Q: What surface does this antibody Fv cover on its target, a BON domain-containing protein from an Armatimonadota bacterium?

The target sequence is: MKDGIIEQDLRETIALDPRGDYWNVQVQVRDGVVHISGRVPTYRKLMDLHLLAAETPGVKLVVNKAIVDGDRSHHRPVVIG

The starting heavy and light chains are: VH: QVQLVQSGAEVKKPGSSVKVSCKASGGSSRILFLSWVRQAPGQGLEWMGWIIPLFGKANYAQKFQGRVIITADESSNTAYMELNSLKSEDTAVYYCAKLNFDDEDDDSDSDLFYLDIWGQGTMVTVSS VL: DIVLTQTPLSLPVSLGDQASISCRSSQSHVYSDGYSDLHWYLQKPGQSPKLLIYKITNRYSGVPDRFSGSGSGTDFTLKISRVEAEDLGVYFCSQSNIDLIETFGAGTKLELK

This is the structural model for those sequences.
Amino acid sequence: MKDGIIEQDLRETIALDPRGDYWNVQVQVRDGVVHISGRVPTYRKLMDLHLLAAETPGVKLVVNKAIVDGDRSHHRPVVIG
Amino acid sequence: QVQLVQSGAEVKKPGSSVKVSCKASGGSSRILFLSWVRQAPGQGLEWMGWIIPLFGKANYAQKFQGRVIITADESSNTAYMELNSLKSEDTAVYYCAKLNFDDEDDDSDSDLFYLDIWGQGTMVTVSS
Amino acid sequence: DIVLTQTPLSLPVSLGDQASISCRSSQSHVYSDGYSDLHWYLQKPGQSPKLLIYKITNRYSGVPDRFSGSGSGTDFTLKISRVEAEDLGVYFCSQSNIDLIETFGAGTKLELK
Repeated sequence: MKDGIIEQDLRETIALDPRGDYWNVQVQVRDGVVHISGRVPTYRKLMDLHLLAAETPGVKLVVNKAIVDGDRSHHRPVVIG
Repeated sequence: QVQLVQSGAEVKKPGSSVKVSCKASGGSSRILFLSWVRQAPGQGLEWMGWIIPLFGKANYAQKFQGRVIITADESSNTAYMELNSLKSEDTAVYYCAKLNFDDEDDDSDSDLFYLDIWGQGTMVTVSS
Repeated sequence: DIVLTQTPLSLPVSLGDQASISCRSSQSHVYSDGYSDLHWYLQKPGQSPKLLIYKITNRYSGVPDRFSGSGSGTDFTLKISRVEAEDLGVYFCSQSNIDLIETFGAGTKLELK
């Protein structure tokens, strides 16, 4: 599968995040290797992003260098309970 | 069901190091987050750090920063906790435990951090 | 950092009694603070801790319905409607911050009178 198709598929999937939490994430694909950089708000989002990339068809490897921003003012869950 | 099996008990002298292993077996998915917690005799639970085995990224409690090294070998589904410069106060049972996140919708951005599967524990005794 | 204060530290009971264990968090459960929901663990003698209640009120798989969790803000309670021998042990509450730094309460020992 061509890198450009993989890259576009991944970018579209990231853009569908209902909270828009991946606005400061960059992805590039070379030889089936996904390179992720930028900032995410929580470790949950960091891990979700990595798995999402790894599960994208045609991906061989994910190199994830995104960091957790630590901005807690943006993300407060509704208690479900 | 995932099971966490830890290496056996160890007796160490002050100033030495210990490396405890934690192997995941069973279940259909890899361990995404693993935490290390210790318990001194007659005492409560003390968090030491966690690792994301997929990244090799670890975070440590400030108390242990500089003395603890947590690593993972993704290919063998095994994590390790190494504690250096041992003192008698480090005598404890050391647990690895699987961190879990609730599968809620995207509106739930809480780190719903709970330890659902625990290893059997590894007793480390530090005595002169 | 979060400080979790459990009361009582020791709770003597007779079998069949109701039991109530309190956990108070030093910080409020609000968006800007990045705190997670409160969880409860039971450690029976000679065993590893086991998850009992997660997200304040949810019983983990296999946990009997005589266990219930409640609370909001900084004050949380675990109740046991009828204590059985298998319930004896030490109960820990826990909470984490946004960096997944876990804090445990000191524990409450549920023991026979």

A: It covers a helical face made of target Tyr43, Arg44, Leu46, Met47, His50 and Leu51, along with Thr42 and Arg19 in loops and Asn64 on a strand. All structures and binding outcomes here are computed predictions, not experimental measurements. Numbering is sequential along each chain, without an antibody scheme, and each mutant is compared with the parent, the best design so far.

Q: What does heavy Ser108Pro do?

A: It ties with the parent by the score and is not kept. This CDR-H3 serine only grazes target Arg44. The mutant cannot be placed reliably, so the proline's contacts are unknown.

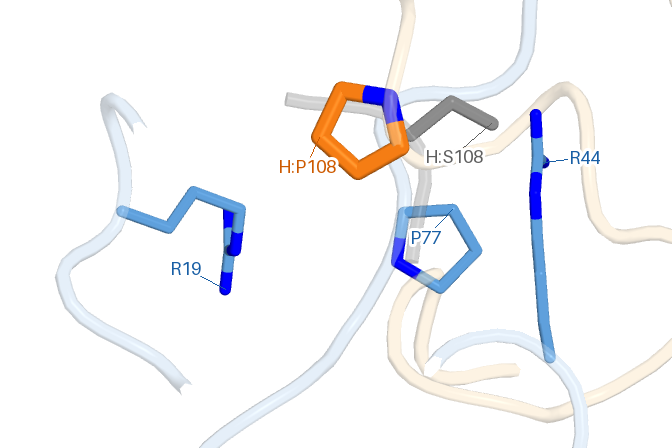
Heavy Ser108Pro is laid onto the parent's pose near target Arg19, Arg44 and Pro77, with the old side chain gray, the new one orange and the target's residues blue. Each close-up shows one of several predicted models, with close polar atoms joined by dashes; the text counts only contacts that most of the models share.

Q: How does heavy Ile31Lys fare?

A: It is superior by the score and becomes the parent. The CDR-H1 isoleucine has no lasting contact, whereas lysine forms a salt bridge with target Asp48 and lies against Leu51. A hydrocarbon stem with a positive tip plausibly suits this spot, where an acid borders a hydrophobic patch. Elsewhere, heavy Arg30 gains a salt bridge to target Glu55, heavy Leu54 reaches target Leu51, and heavy Asp106 meets target Arg44.

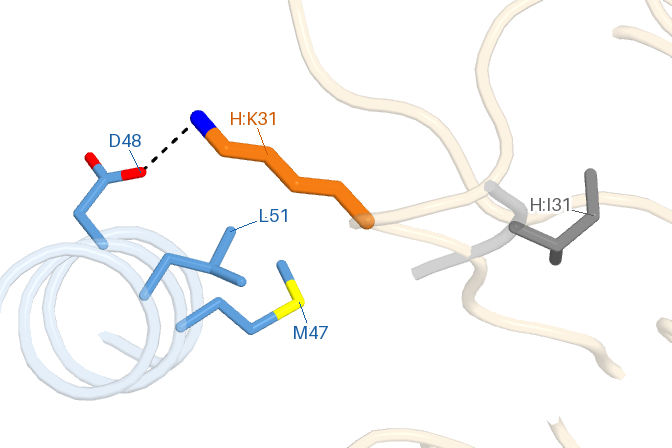
Heavy Ile31Lys appears with target Met47, Asp48 and Leu51, the old binder laid onto the new pose.

Q: What about light Tyr60Ala?

A: The score is essentially unchanged, so the parent stays. Neither side chain at this CDR-L2 position holds on to the target, which may be why the ring is dispensable. The pose moves, and heavy Arg30 comes against target Leu51.

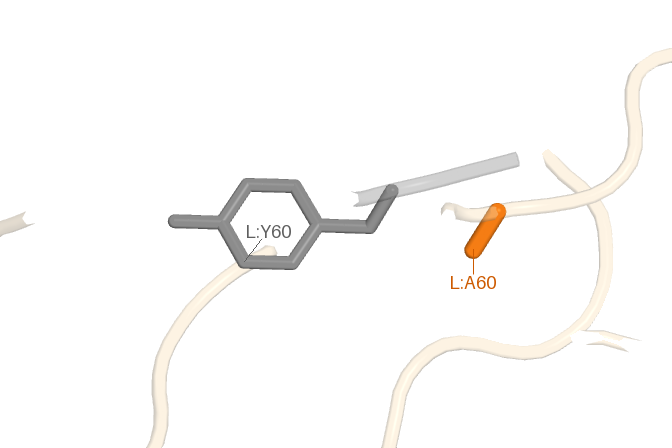
Light Tyr60Ala is shown with no target residue near enough to draw.

Q: And light Tyr31Gln?

A: This mutant is level with the parent and is set aside. Neither residue engages the target steadily from this CDR-L1 site. Heavy Arg30 gains contact with target Leu51 and heavy Asp109 pairs with target Arg72, while heavy Asp106 leaves target Arg44 and light Ile98 leaves target Gly70. These changes may offset one another.

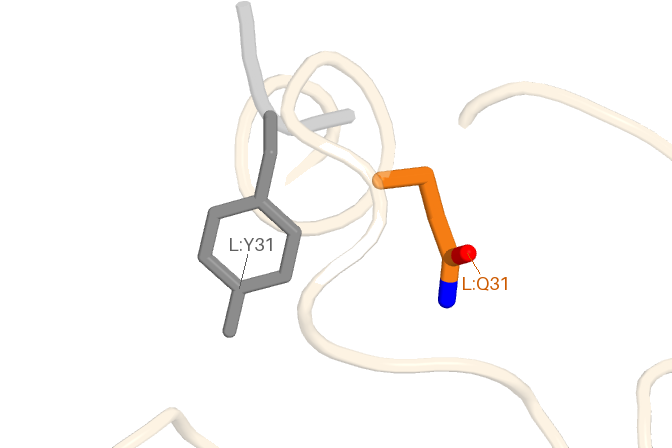
Light Tyr31Gln is shown with the old binder laid onto the new pose and no target residue in range.

Q: What happens with heavy Ile52Arg?

A: By the score it is far inferior, and isoleucine stays. In the parent, this CDR-H2 residue rests on target Tyr43 and Met47. A long, charged arginine probably fits poorly against that ring and thioether, though the mutant's pose is too uncertain to show how.

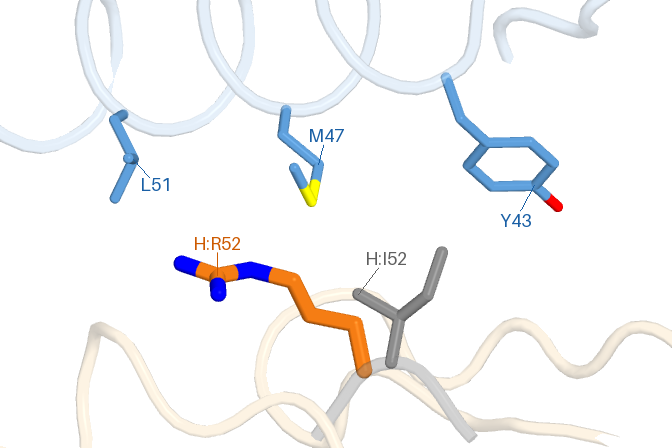
Heavy Ile52Arg is drawn beside target Tyr43, Met47 and Leu51.

Q: How does heavy Leu32Asn compare?

A: It is far superior by the score and joins heavy Lys31 in the new parent. This CDR-H1 leucine touches target Met47 and Leu51 in the starting design, but has no stable contact once its neighbor is lysine. Asparagine only brushes Met47. Heavy Leu54 gains contact with target Met47, while heavy Arg30 loses its bridge to target Glu55 and heavy Asp106 leaves target Arg44. These contacts do not explain so large a gain; an effect on loop shape is one possibility.

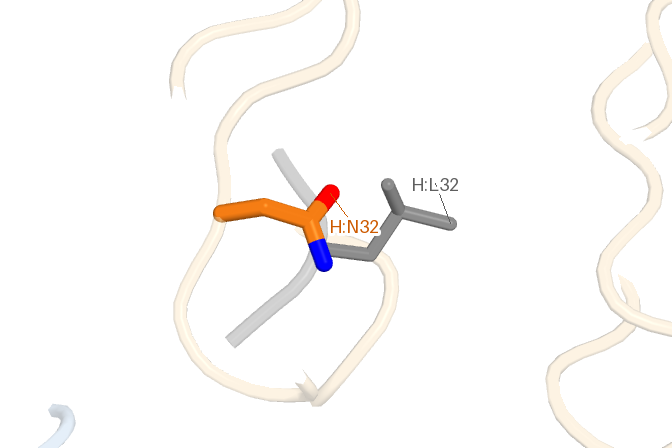
Heavy Leu32Asn appears without any target residue close enough to draw.

Q: What comes of heavy Asp109Asn?

A: It scores about the same and is not carried forward. The CDR-H3 aspartate has a salt bridge to target Arg19, a backbone hydrogen bond to Arg72 and contact with Arg76. Asparagine retains only Arg19, through packing and a hydrogen bond, so the charge appears optional. Heavy Asp107 also loses its backbone bond to target Arg19, and heavy Arg30 meets target Leu51.

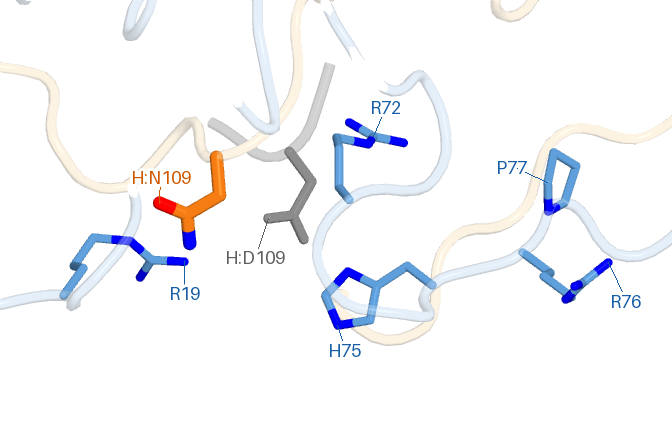
Heavy Asp109Asn is shown among target Arg19, Arg72, His75, Arg76 and Pro77.

Q: What about heavy Arg30Phe/Leu54Met?

A: The pair is far inferior by the score and is dropped. In CDR-H1, the arginine skims target Leu51, while phenylalanine finds no steady partner. In CDR-H2, the leucine spans target Met47, His50 and Leu51, but methionine touches only His50. The binder shifts, and heavy Lys31 loses its bridge to target Asp48 and its packing on Met47 and Leu51. That loss may account for the result, but neither mutation can be blamed alone.

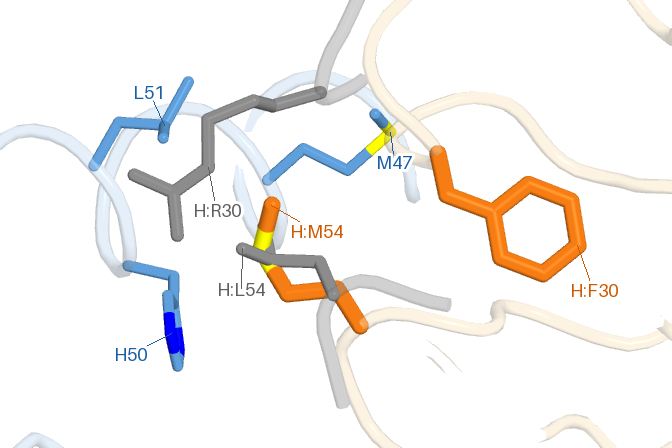
Heavy Arg30Phe/Leu54Met is drawn with target Met47, His50 and Leu51.

Q: And heavy Leu54Ser?

A: It is on a par with the parent, which keeps its leucine. The small, polar serine holds target Leu51 but gives up Met47 and His50. In the altered pose, heavy Ile52 and Lys57 leave target Tyr43, and heavy Phe55 trades target Met47 for Asn64. Heavy Arg30 gains target Leu51 and a salt bridge to Glu55, which may compensate.

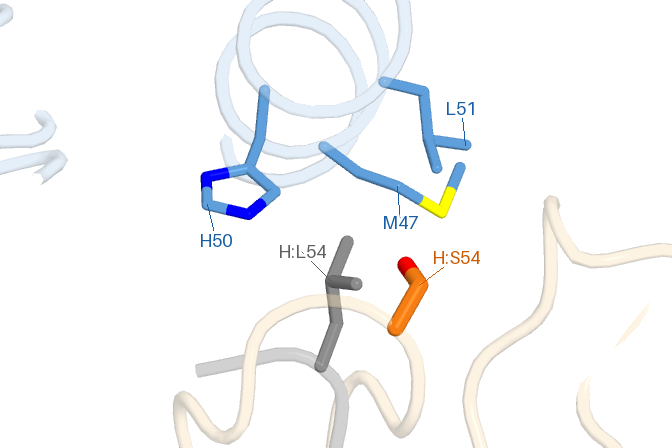
Heavy Leu54Ser appears beside target Met47, His50 and Leu51.

Q: What does heavy Lys57Pro change?

A: The score hardly moves, and the parent stands. The CDR-H2 lysine lies against target Tyr43, a contact that proline lacks. Heavy Ile52 also leaves Tyr43, and heavy Leu54 and Phe55 leave target Met47. New contacts perhaps make up the difference: heavy Arg30, Phe33 and Phe55 reach target Leu51, Arg44 and Asn64, respectively.

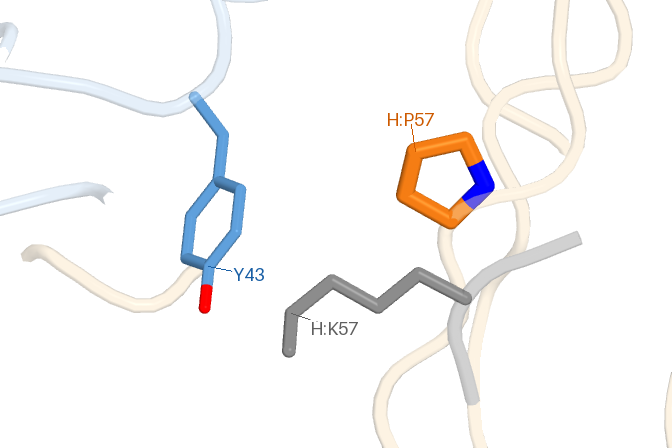
Heavy Lys57Pro is shown next to target Tyr43.

Q: How does light Asp33Ser do?

A: It is equivalent by the score and is not adopted. This CDR-L1 position has no persistent target contact with either residue. The pose changes, separating heavy Asp107 from target Arg19 and light Ile98 from target Gly70 at no evident cost.

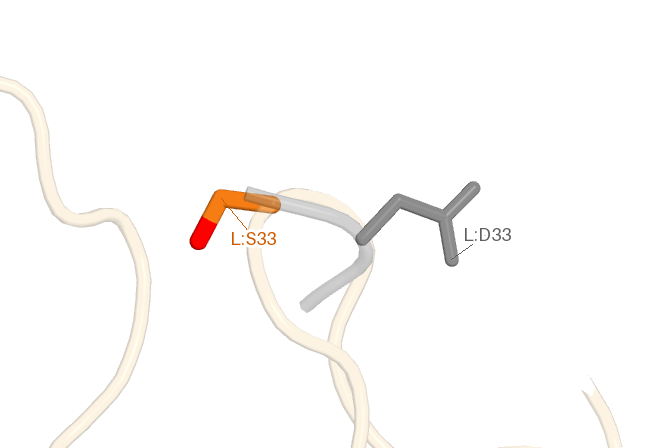
Light Asp33Ser is shown with the old binder laid onto the new pose and no target residue nearby.

Q: What about heavy Asp103Tyr/light Asp33Gly?

A: This mutant is inferior by the score, so the parent remains. The CDR-H3 tyrosine adds packing on target Arg44 that the aspartate lacks, while light position 33 stays out of contact. The contacts do not explain the decline. Removing two acids opposite an arginine-rich surface could matter, as could glycine's flexibility, but the effects are not separated.

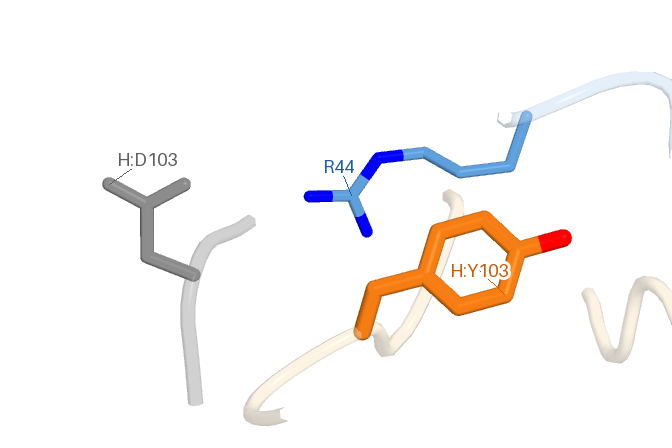
Heavy Asp103Tyr appears with target Arg44, the old binder laid onto the new pose.

Q: And heavy Ser110Gly/light Ile98Asp?

A: It comes out far inferior by the score and is discarded. The CDR-H3 serine grazes target Thr42 and Arg72, and the CDR-L3 isoleucine rests on target Gly70; neither replacement keeps a steady contact. As the pose moves, heavy Lys31 loses target Leu51 and heavy Asp107 loses target Arg19, though heavy Phe55 gains target Asn64. A looser loop or a new charge at a packing site might be responsible.

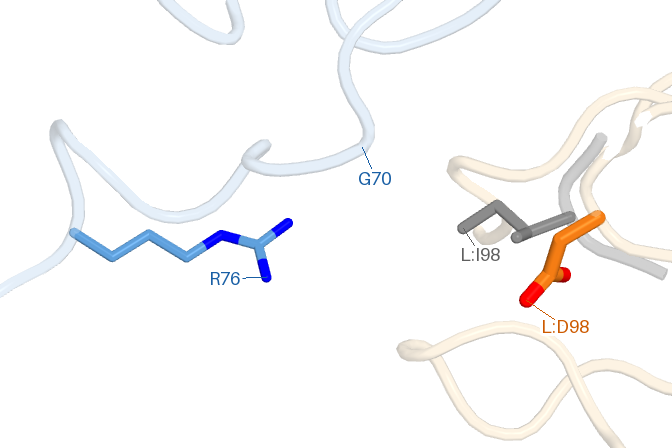
Light Ile98Asp is drawn with target Gly70 and Arg76.

Q: How does heavy Phe33Tyr/Phe101Tyr turn out?

A: The mutant is far inferior by the score, and neither mutation is kept. Heavy Phe33 in CDR-H1 sits against target Tyr43 and Met47, and heavy Phe101 in CDR-H3 against target Arg44 and Met47. Each ring gains only a hydroxyl, which needs room and a hydrogen-bond partner if buried. One or both sites may lack these, but there is no dependable mutant pose to check.

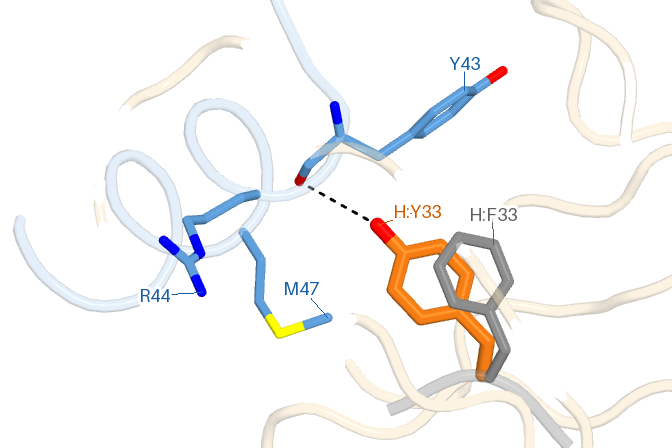
Heavy Phe33Tyr is shown with target Tyr43, Arg44 and Met47.

Q: What happens with heavy Leu54Ile?

A: It is inferior by the score, by a wide margin, and leucine stays. Isoleucine keeps target His50 and Leu51 but loses Met47; the binder shifts, and heavy Lys57 leaves target Tyr43. Serine loses those contacts too without penalty, so they cannot be the whole explanation. Branching close to the backbone, which leucine and serine both lack, may be awkward here.

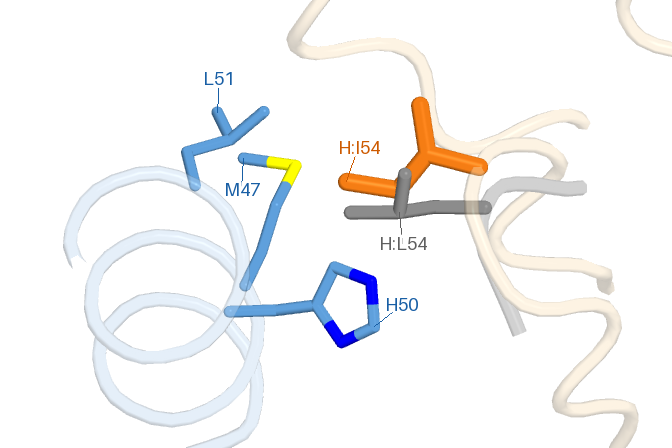
Heavy Leu54Ile is drawn against target Met47, His50 and Leu51.

Q: What about heavy Asp111Tyr?

A: By the score it is far inferior and is not retained. The CDR-H3 aspartate nestles against target Thr42 and Tyr43 and hydrogen-bonds to the backbone of Tyr43 and Arg44. A small carboxylate suits the free backbone amides at the start of a helix, a role that bulky tyrosine probably cannot fill. Tyrosine makes no stable contact, and the displaced binder also loses the links from heavy Lys57 to target Tyr43 and heavy Asp107 to target Arg19.

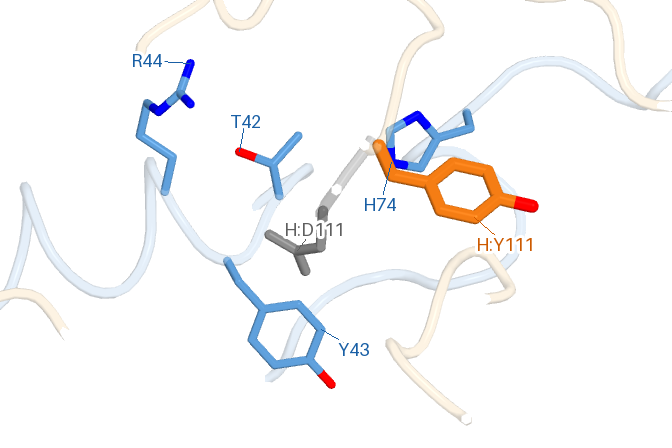
Heavy Asp111Tyr appears with target Thr42, Tyr43, Arg44 and His74.

Q: How does heavy Phe55Ile/Phe101Ile fare?

A: This pair is far superior by the score and becomes the parent. Heavy Ile55 in CDR-H2 keeps the ring's contacts with target Leu46, Met47 and His50 and adds Asn64. Heavy Ile101 keeps target Arg44 but releases Met47. Heavy Leu54 gains a backbone hydrogen bond to target His50, and heavy Arg30 settles on target Leu51. On the other side, heavy Lys31 nears the like charge of target Arg44, and heavy Asp107 loses its bond to target Arg19. Smaller nonpolar side chains may let the loops seat better, though neither mutation can be credited alone.

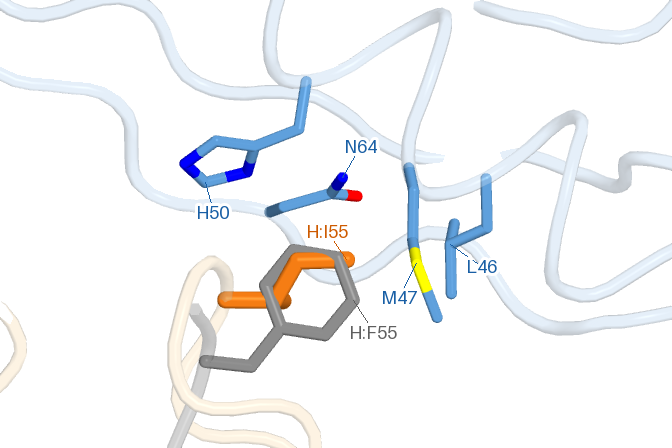
Heavy Phe55Ile is shown among target Leu46, Met47, His50 and Asn64.

Q: And heavy Leu54Pro?

A: It proves far inferior by the score, leaving the parent in place. Proline keeps target Met47 and the backbone bond to His50, but no longer packs against His50 or Leu51. Heavy Ile52 loses target Tyr43, and heavy Ile55 loses target Met47. Heavy Lys31 moves away from target Arg44, and heavy Lys57, light Val30 and light Tyr31 reach target Leu46, Val78 and His75, respectively, apparently without compensating. Proline's rigid ring may distort CDR-H2.

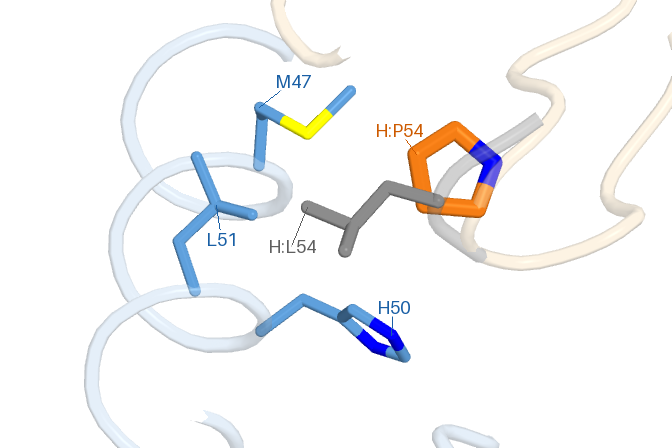
Heavy Leu54Pro is drawn near target Met47, His50 and Leu51.

Q: Which design is best overall?

A: It carries heavy Ile31Lys/Leu32Asn/Phe55Ile/Phe101Ile, with the light chain unchanged. It is far superior to the start by the score, and its interface is predicted with confidence.

Its sequences are: VH: QVQLVQSGAEVKKPGSSVKVSCKASGGSSRKNFLSWVRQAPGQGLEWMGWIIPLIGKANYAQKFQGRVIITADESSNTAYMELNSLKSEDTAVYYCAKLNIDDEDDDSDSDLFYLDIWGQGTMVTVSS VL: DIVLTQTPLSLPVSLGDQASISCRSSQSHVYSDGYSDLHWYLQKPGQSPKLLIYKITNRYSGVPDRFSGSGSGTDFTLKISRVEAEDLGVYFCSQSNIDLIETFGAGTKLELK

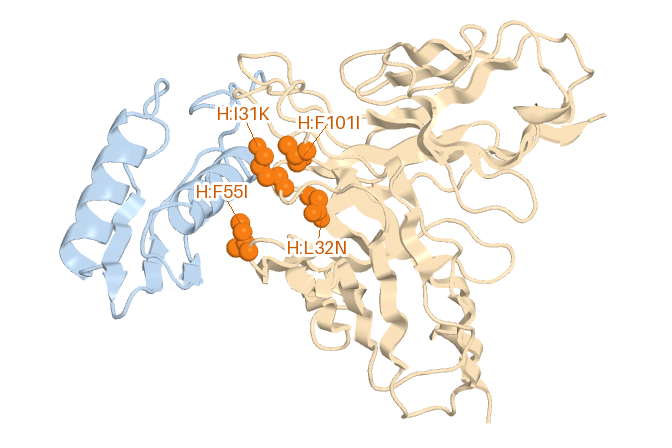
The whole final complex shows the target in pale blue and the binder in pale orange, with side chains that differ from the start as orange spheres.

Q: What does this target want from a binder?

A: The predictions favor nonpolar cover over the helix, with polar anchors around it. Heavy Phe33, Trp50 and Ile52 and light Leu100 surround target Tyr43, while heavy Leu54 and Ile55 together cover target Leu46, Met47, His50 and Leu51. Isoleucines at heavy 55 and 101 are favored as a pair over phenylalanines. The anchors are a lysine at heavy 31 for target Asp48 and an aspartate at heavy 111 for the start of the helix. Heavy Asp106 and Asp109 pair with target Arg44 and Arg19, though the latter position tolerates asparagine. Asparagine is also favored at heavy 32, despite little direct contact.

The predictions disfavor arginine at heavy 52, tyrosine at heavy 111, and isoleucine or proline at heavy 54, where serine is tolerated. As pairs, they also disfavor heavy Phe33Tyr/Phe101Tyr, heavy Arg30Phe/Leu54Met, heavy Ser110Gly/light Ile98Asp and, less strongly, heavy Asp103Tyr/light Asp33Gly. The single mutations at light 31, 33 and 60, which lack steady target contact, make little difference to predicted binding.